# Binder substitutions against 6-phosphogluconolactonase

The target is 6-phosphogluconolactonase from Bacteroides pyogenes.

Target sequence: MDKKPEFTLMQVIKENTKNAILETAKGEFIACGFKAASMRSIARKADVNLSNIYTYFHSKDDIFRAMVEPFICSLNSFLKKHHSGEYVSLDVFVSGDYQHHVIASMMRLVRQYRDVIFLLLFRAGGSSFENFREEIVEENICIGVEYMQLMKEKYPHLNIEVSELFVRITGRWWVSVLEEIARHNDLSDDDAEQFIADYVKFGTAGWEKLLDA

Starting binder sequence: MPKDYLAEAAKKLLKKADEEKKKNGDPEKVEKKAKRALATLFIVLSFMNALYRVLNRILDKGKKDKKDKKDKN

Predicted starting complex, target first:
């Protein structure tokens, strides 16, 4: 007689229930926003009693955080890959083949997590992520300033007197790129890739010109 | 604190530029390629790096807040 251990079945049931809560909550957050969604409504629609939902998640914010975690893992994987010595070279970064490869990787990542990105950009009011847009813009400024200092140390003739307001706008431009991809569910893979490619090509040429002394 | 992948990539690129200058008789051409590569690196990686760092910071703050509540009880 060959039966699965009862704890293995209980583990599968718990994982299925947790995933059902996450998918139900995602639908609720997309439909009405984080602030308006309720644990009671999520529990009812996930077919889980209210006390039981709290054994999985302490709050709505914990549910939202759990949705974001896989996206962060994929961002980390993308960054680990594309900052490695295998991909970072003088010839690779200027080649059309590498730019297409990196752009395709970005497009796959963004489309895979399109619902999470949509939530972060358009439905996060009242959550831990409600200031997400401005926090990214501020972080991009800090990253950009440190990056320009690093380049100036190596190439003292570079123009790093680029307006901080302009650096701020470049961060908002990327946010706008993500917003357009997230809004357009019907955008083909080719159209999304071309859109990102146009932005990268435009931005590379522009920064190259601005850094010329 | 989350890694600054952009800064790490830039340092690798600059090191490779130095190595190429030693092998190449035209160091001005290598420097021009390096400037273009640095511009591309910034556009491609800066925003994804910012996304990663901000999202991690928000998640880490939440874990710290839960730990602080448990420790106070």
């Amino acid at each position: 007689m060959d039966k699965k251990p009862e704890f293995t079945l209980m583990q599968v049931i718990k994982e299925n229930t947790k995933n059902a809560i996450l998918e139900t909550a995602k639908g609720e957050f997309i439909a009405c926003g984080f602030k308006a969604a309720s644990m009671r409504s999520i529990a009812r629609k996930a077919d889980v009693n209210l006390s039981n939902i709290y054994t999985y998640f302490h709050s709505k914010d914990d549910i939202f955080r759990a949705m974001v975690e896989p996206f962060i893992c994929s961002l980390n994987s993308f960054l680990k890959k594309h900052h490695s010595g295998e991909y970072v070279s003088l010839d690779v970064f200027v080649s059309g083949d590498y730019q297409h490869h990196v752009i395709a990787s970005m497009m796959r990542l963004v489309r895979q997590y399109r619902d999470v990105i949509f939530l972060l950009l358009f439905r996060a009011g009242g959550s831990s992520f409600e200031n997400f847009r401005e926090e990214i813009v501020e972080e991009n400024i800090c990253i950009g300033v440190e990056y320009m200092q690093l380049m100036k140390e190596k190439y003292p003739h570079l123009n790093i007197e680029v307006s901080e307001l302009f650096v701020r706008i470049t961060g908002r431009w990327w946010v706008s790129v993500l917003e357009e991809i997230a809004r357009h569910n019907d955008l083909s893979d080719d159209d999304a890739e071309q859109f990102i490619a146009d932005y990268v090509k435009f931005g590379t040429a522009g920064w190259e010109k601005l850094l010329d002394a | 604190m989350p890694k600054d992948y952009l800064a790490e990539a830039a340092k690798k690129l600059l090191k490779k530029a130095d190595e190429e200058k030693k092998k190449n008789g035209d160091p001005e051409k290598v420097e021009k390629k390096a400037k273009r590569a640095l511009a591309t690196l910034f556009i491609v990686l800066s925003f994804m790096n910012a996304l990663y760092r901000v999202l991690n910071r928000i998640l880490d703050k939440g874990k710290k807040d839960k730990k602080d509540k448990k420790d106070k009880n």

All structures and binding changes here are computed predictions, not measurements.

Candidate 1. The starting binder, our first parent, receives Lys11 to Met, Leu45 to Gln and Asn56 to Glu. Leu45 rests against target His82, while Lys11 and Asn56 graze target Leu150 and Ile72. The combination is computed to be unfavorable. Met11 reaches target Leu150 and Lys154, Gln45 shifts to target His83, and binder Asp18 loses its salt bridge to Lys154. No single substitution can be blamed.

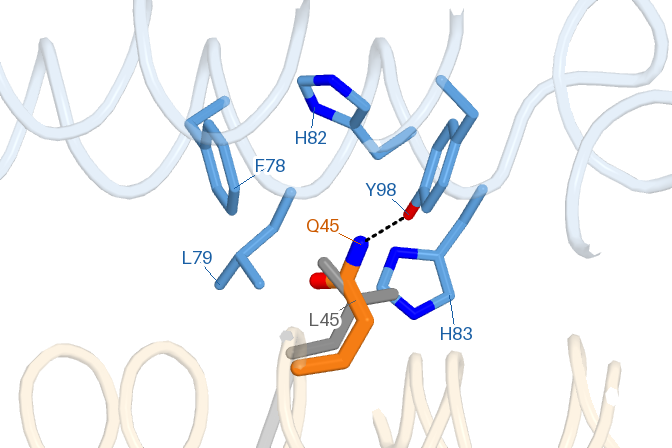
Leu45 to Gln near target His82 and His83, with the old side chain gray, the new orange and target residues blue. Only one of the repeated predictions is pictured each time, with dashes for its possible hydrogen bonds; the discussion ignores those that don't recur across predictions.

Candidate 2. Leu14 to Ala shortens a binder side chain lying against target Lys154 and Tyr155. This is computed to be unfavorable. Alanine keeps only Lys154, suggesting that the patch needs more nonpolar surface than a methyl group offers.

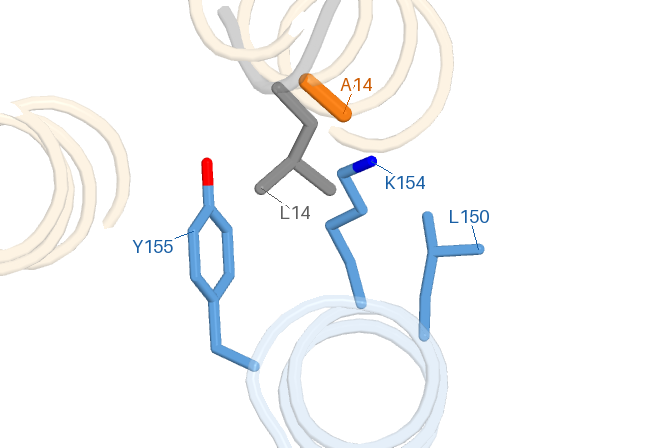
Leu14 to Ala beside target Leu150, Lys154 and Tyr155.

Candidate 3. Leu55 to Lys replaces a residue nestled among target Val68, Phe71, Ile72, Leu120, Phe129 and Phe132. It is computed to be strongly unfavorable. Lysine retains only Ile72, probably because this hydrophobic pocket cannot compensate for stripping water from a charge.

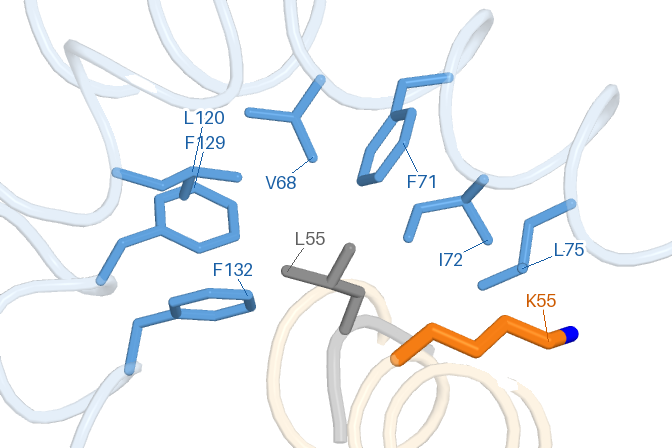
Leu55 to Lys among target Phe71, Ile72, Phe129 and Phe132.

Candidate 4. Tyr5 to Ser removes a side chain that hydrogen-bonds to target Asn76 and covers Leu79, Lys80 and His83. The change is computed to be strongly unfavorable. Serine merely brushes His83: it keeps a hydroxyl but apparently lacks the ring's reach and surface.

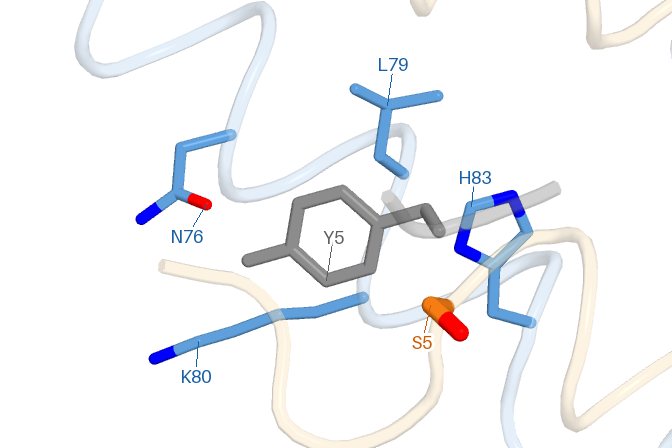
Tyr5 to Ser with target Asn76, Leu79, Lys80 and His83.

Candidate 5. Leu41 to Val, Val44 to Glu and Phe47 to Tyr come together. On the target, Leu41 touches Phe93 and Tyr147, Val44 touches Val102, and Phe47 meets Ile136, Trp174, Val175 and Leu178. The set is computed to be highly unfavorable. Val41 loses Tyr147, Glu44 stays against Val102, and Tyr47 keeps Trp174 but trades the rest for target Asn140 and Tyr199. Polar groups in nonpolar surroundings plausibly contribute.

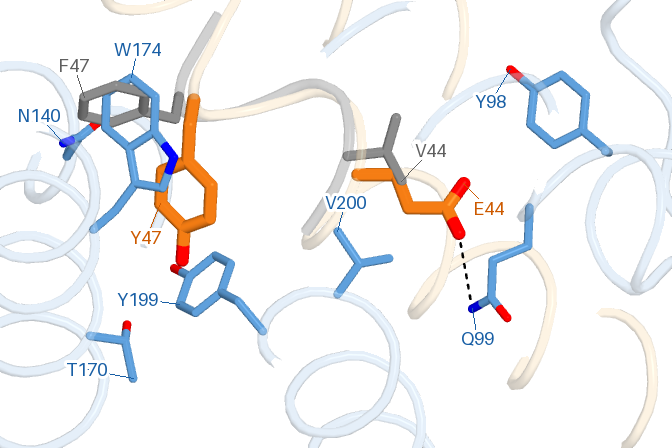
Phe47 to Tyr and Val44 to Glu near target Asn140, Trp174 and Tyr199.

Candidate 6. Ala10 to Met, Ala34 to Gln and Ser46 to Tyr enlarge small residues. Ala10 contacts target Tyr147, Ala34 grazes target Leu90 and Tyr155, and Ser46 grazes target Asn140 and Ile143. Together they are computed to be strongly unfavorable. Met10 adds target Leu150 and Tyr46 packs more closely, but binder Asp18, Glu20 and Glu31 lose contacts, perhaps because the bulk displaces the helices.

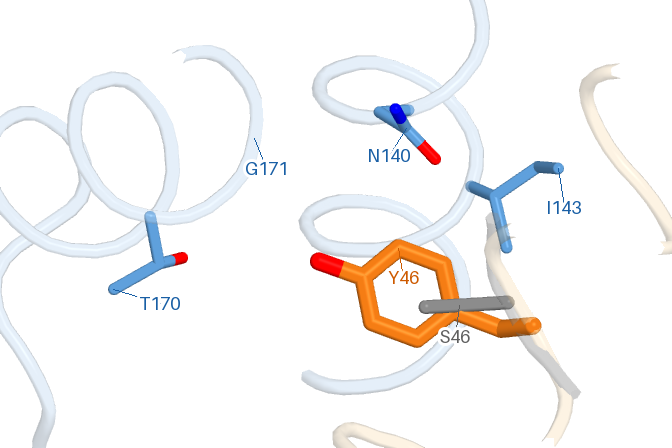
Ser46 to Tyr beside target Asn140 and Ile143.

Candidate 7. Arg36 to Lys alters a residue that touches target Val94 and forms a salt bridge with Glu208. Computed binding is essentially unchanged, and the parent stays. Lysine contacts Glu208 without the bridge, which suggests that this pairing contributes little.

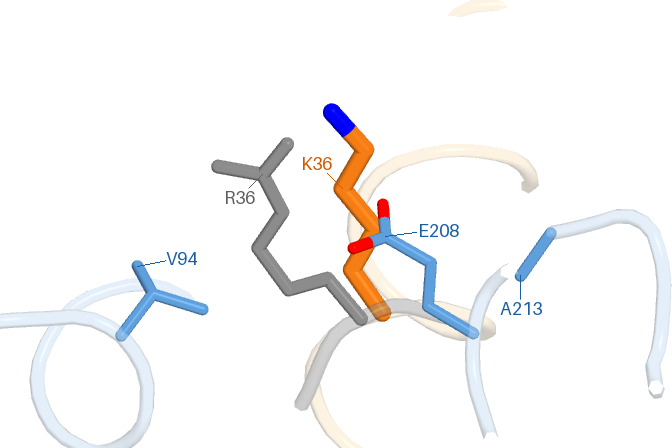
Arg36 to Lys near target Val94 and Glu208.

Candidate 8. The substitutions are Glu8 to Tyr, Ala37 to Asp and Leu51 to Phe. Glu8 hydrogen-bonds to target His83, Ala37 skims target Leu90, Phe93 and Val94, and Leu51 meets target Leu75, Phe132, Ile136 and Leu178. The result is computed to be unfavorable. Tyr8 loses the hydrogen bond, Asp37 meets target Tyr98, and Phe51 adds target Phe71. Placing a charge beside a nonpolar patch may outweigh any added packing.

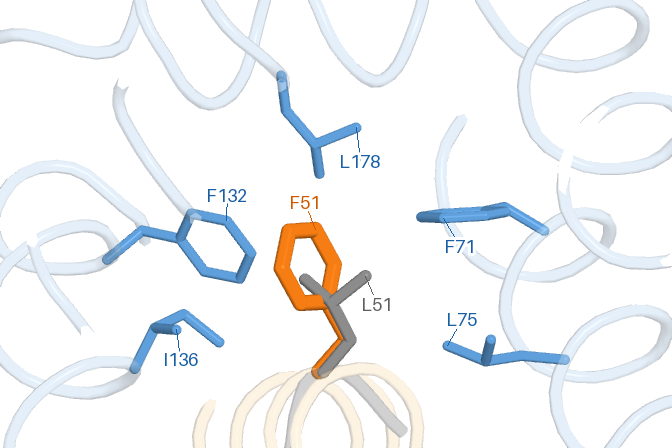
Leu51 to Phe among target Phe71, Leu75, Phe132 and Ile136.

Candidate 9. Leu14 to Phe puts a ring at the position facing target Lys154 and Tyr155. It is computed to be favorable, and this candidate becomes the parent. Phenylalanine keeps both neighbors and adds target Leu150, likely covering the patch more fully. Elsewhere, binder Ser46 gains a hydrogen bond to target Asn140.

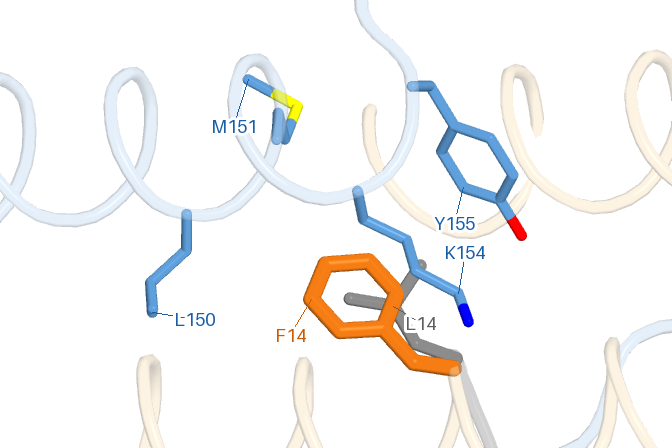
Leu14 to Phe beside target Leu150, Lys154 and Tyr155.

Candidate 10. Asp4 to Asn, Leu13 to Ile and Lys35 to Ile are combined. Asp4 sits near the like-charged target Glu146, and Leu13 touches target Val88, Ser89 and Leu90. Lys35 contacts target Leu158, Glu208 and Leu211 and pairs with Asp212. The trio is computed to be favorable and is carried forward with Phe14. Asn4 hydrogen-bonds to Glu146, Ile13 meets target Tyr87, Leu90 and Phe93, and Ile35 lies against Leu158 and Asp212. Relieved repulsion and new aromatic neighbors may both help, but neither is isolated.

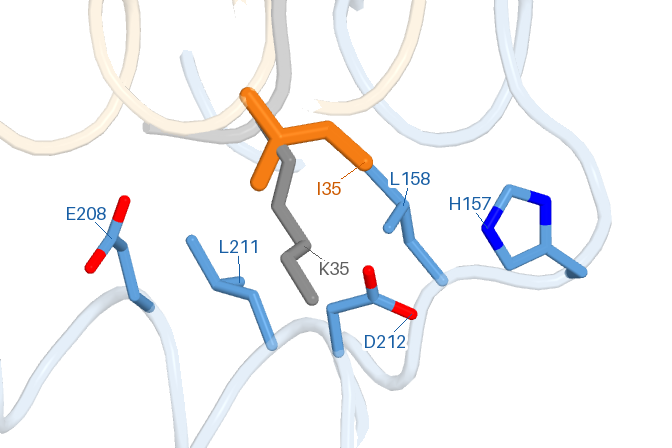
Lys35 to Ile near target Leu158, Glu208 and Asp212.

Candidate 11. Phe14 to Trp enlarges the ring against target Leu150, Lys154 and Tyr155. Relative to the new parent, it is computed to be unfavorable. Tryptophan finds no additional partner, while binder Glu20, Lys33 and Thr40 lose contacts, so it may be too large to seat well.

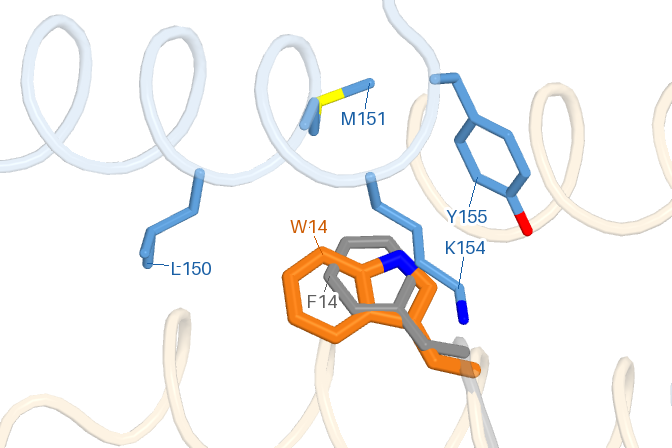
Phe14 to Trp beside target Leu150, Lys154 and Tyr155.

Candidate 12. The parent receives Leu6 to Glu, Glu31 to Asn and Leu59 to Ile. Leu6 touches target Ile143 and Tyr147, Glu31 target Tyr155 and His157, and Leu59 target Arg65, Glu69 and Ile72. The effect is computed to be strongly unfavorable. Glu6 loses Ile143, Asn31 loses a hydrogen bond to His157, and Ile59 loses Glu69 and a backbone hydrogen bond to Arg65. Any of these could matter.

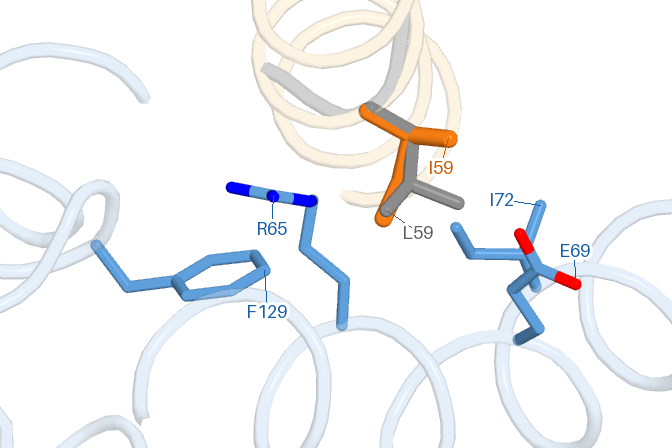
Leu59 to Ile with target Arg65, Glu69 and Ile72.

Candidate 13. Leu6 to Phe changes only the residue against target Ile143 and Tyr147. This is computed to be highly unfavorable. The ring keeps both partners, so local contacts do not explain the drop. Losses at binder Lys12, Ile13 and Glu20 hint at a shifted first helix.

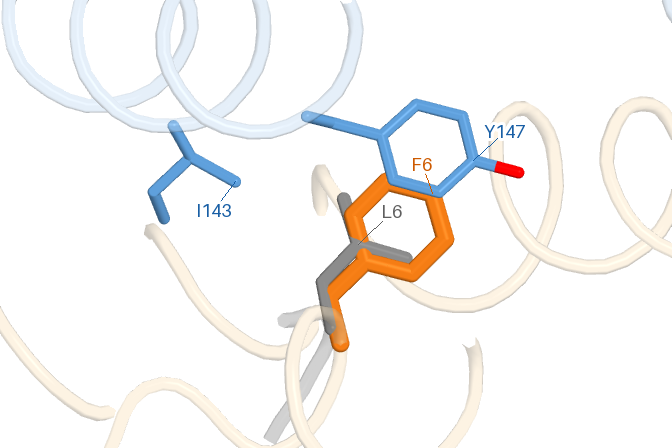
Leu6 to Phe against target Ile143 and Tyr147.

Candidate 14. Arg36 to Lys returns in the current parent, where arginine touches target Phe93 and bridges to Glu208. The swap is computed to be about neutral and is not kept. Lysine preserves both interactions and adds target Val94, so either basic residue seems adequate.

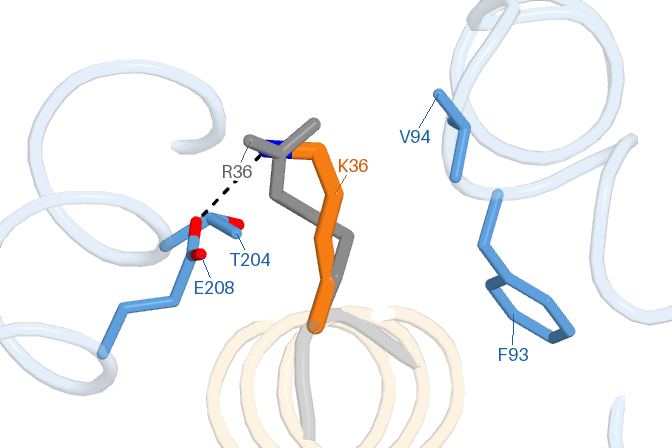
Arg36 to Lys near target Phe93, Val94 and Glu208.

Candidate 15. Phe14 to Leu accompanies Leu45 to Met and Arg57 to Leu. Phe14 covers target Leu150, Lys154 and Tyr155, Leu45 touches target His82 and His83, and Arg57 forms a salt bridge with target Glu139. The combination is computed to be unfavorable. Met45 adds target Leu79, but Leu14 gives up Leu150 and Leu57 has no stable partner. The reversal at position 14 probably contributes, given candidate 9.

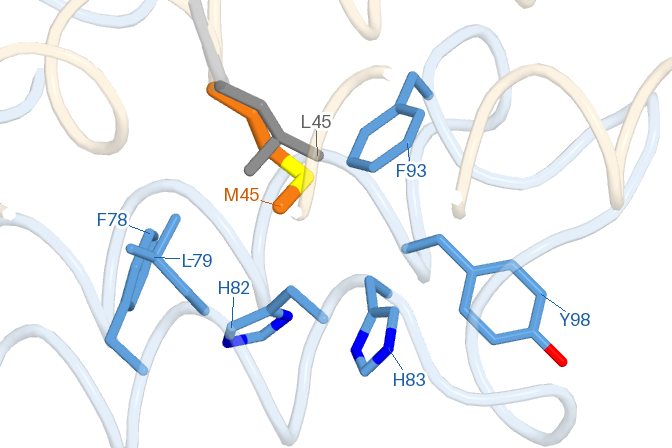
Leu45 to Met near target Leu79, His82 and His83.

Candidate 16. Asn49 to His replaces a residue resting on target Ile143. It is computed to be unfavorable. Histidine adds target Leu79, yet binder Leu6, Lys12 and Ile13 lose contacts, possibly because the ring disturbs the neighboring helix.

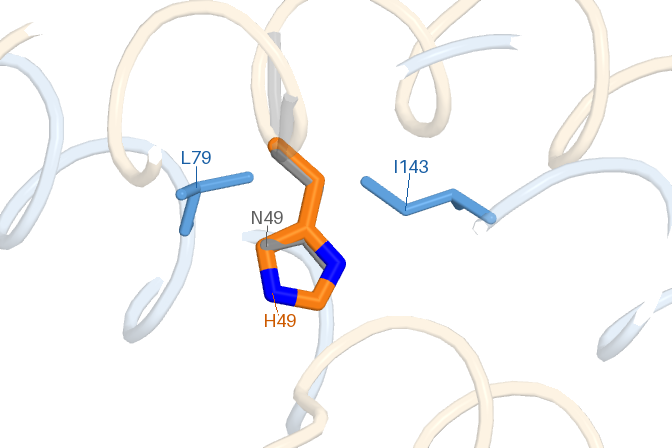
Asn49 to His with target Leu79 and Ile143.

Candidate 17. Val30 to Ile, Ala39 to Asn and Phe42 to Leu arrive together. Val30 grazes target Leu90, Ala39 meets target Trp207 and Glu208, and Phe42 spans target Gly144, Tyr147, Met148, Met151 and Trp207. They are computed to be unfavorable. Ile30 remains peripheral and Asn39 hydrogen-bonds to Tyr147, while Leu42 keeps only Tyr147 and Trp207, perhaps underfilling its pocket.

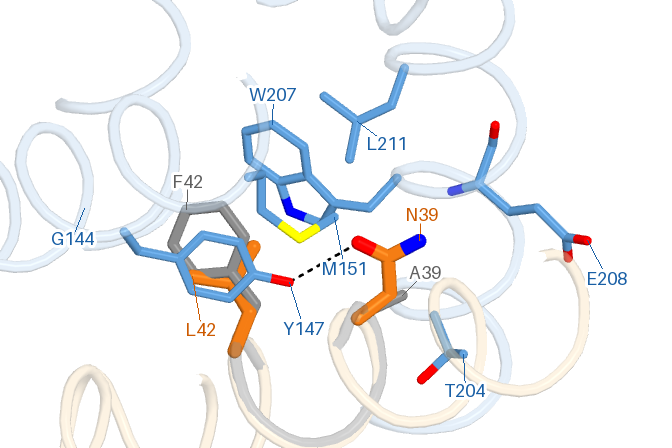
Phe42 to Leu and Ala39 to Asn near target Tyr147, Met151 and Trp207.

Candidate 18. Ala10 to Asn alters the small residue against target Tyr147. The substitution is computed to be strongly unfavorable. Asparagine hydrogen-bonds to the Tyr147 backbone and reaches target Leu150, but binder Thr40 loses target Phe93 and Gln99. As with methionine in candidate 6, extra bulk here may unsettle the wider fit.

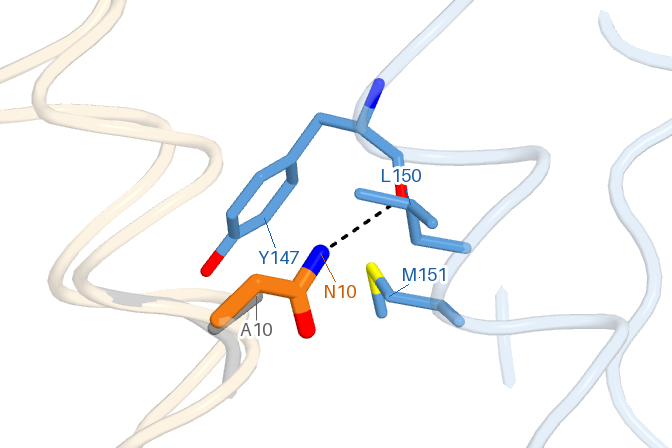
Ala10 to Asn beside target Tyr147, Leu150 and Met151.

The best design is candidate 10, which carries Asp4 to Asn, Leu13 to Ile, Leu14 to Phe and Lys35 to Ile. Its binding is computed to be far more favorable than the starting binder's, and its interface is predicted with confidence.

Final binder sequence: MPKNYLAEAAKKIFKKADEEKKKNGDPEKVEKKAIRALATLFIVLSFMNALYRVLNRILDKGKKDKKDKKDKN

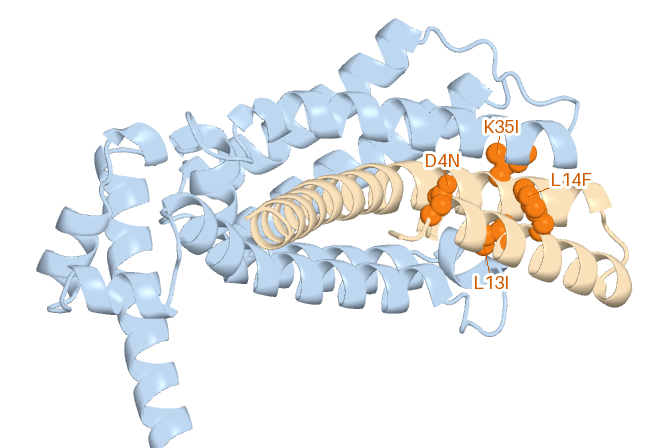
The final complex, with the target pale blue, the binder pale orange and the substituted side chains as orange spheres.

The predictions favor a hydrophobic face on the binder's second helix. Leu55 in the pocket around target Phe71 and Phe132 has the clearest support, while Phe42, Val44, Phe47 and Leu51 are supported by their contacts and by combined substitutions. On the first helix, they favor Tyr5 reaching target Asn76, leucine at 6 and a small alanine at 10 against target Tyr147, and phenylalanine at 14, which outperforms both smaller and larger residues. Binder Asn4, Ile13 and Ile35 are favored as a group, and position 36 accepts arginine or lysine.

The predictions argue against charges in hydrophobic pockets, trimming aromatic anchors and enlarging binder positions 6, 10 or 49. A new local contact is often computed to be a poor trade when it comes with losses elsewhere along the helices.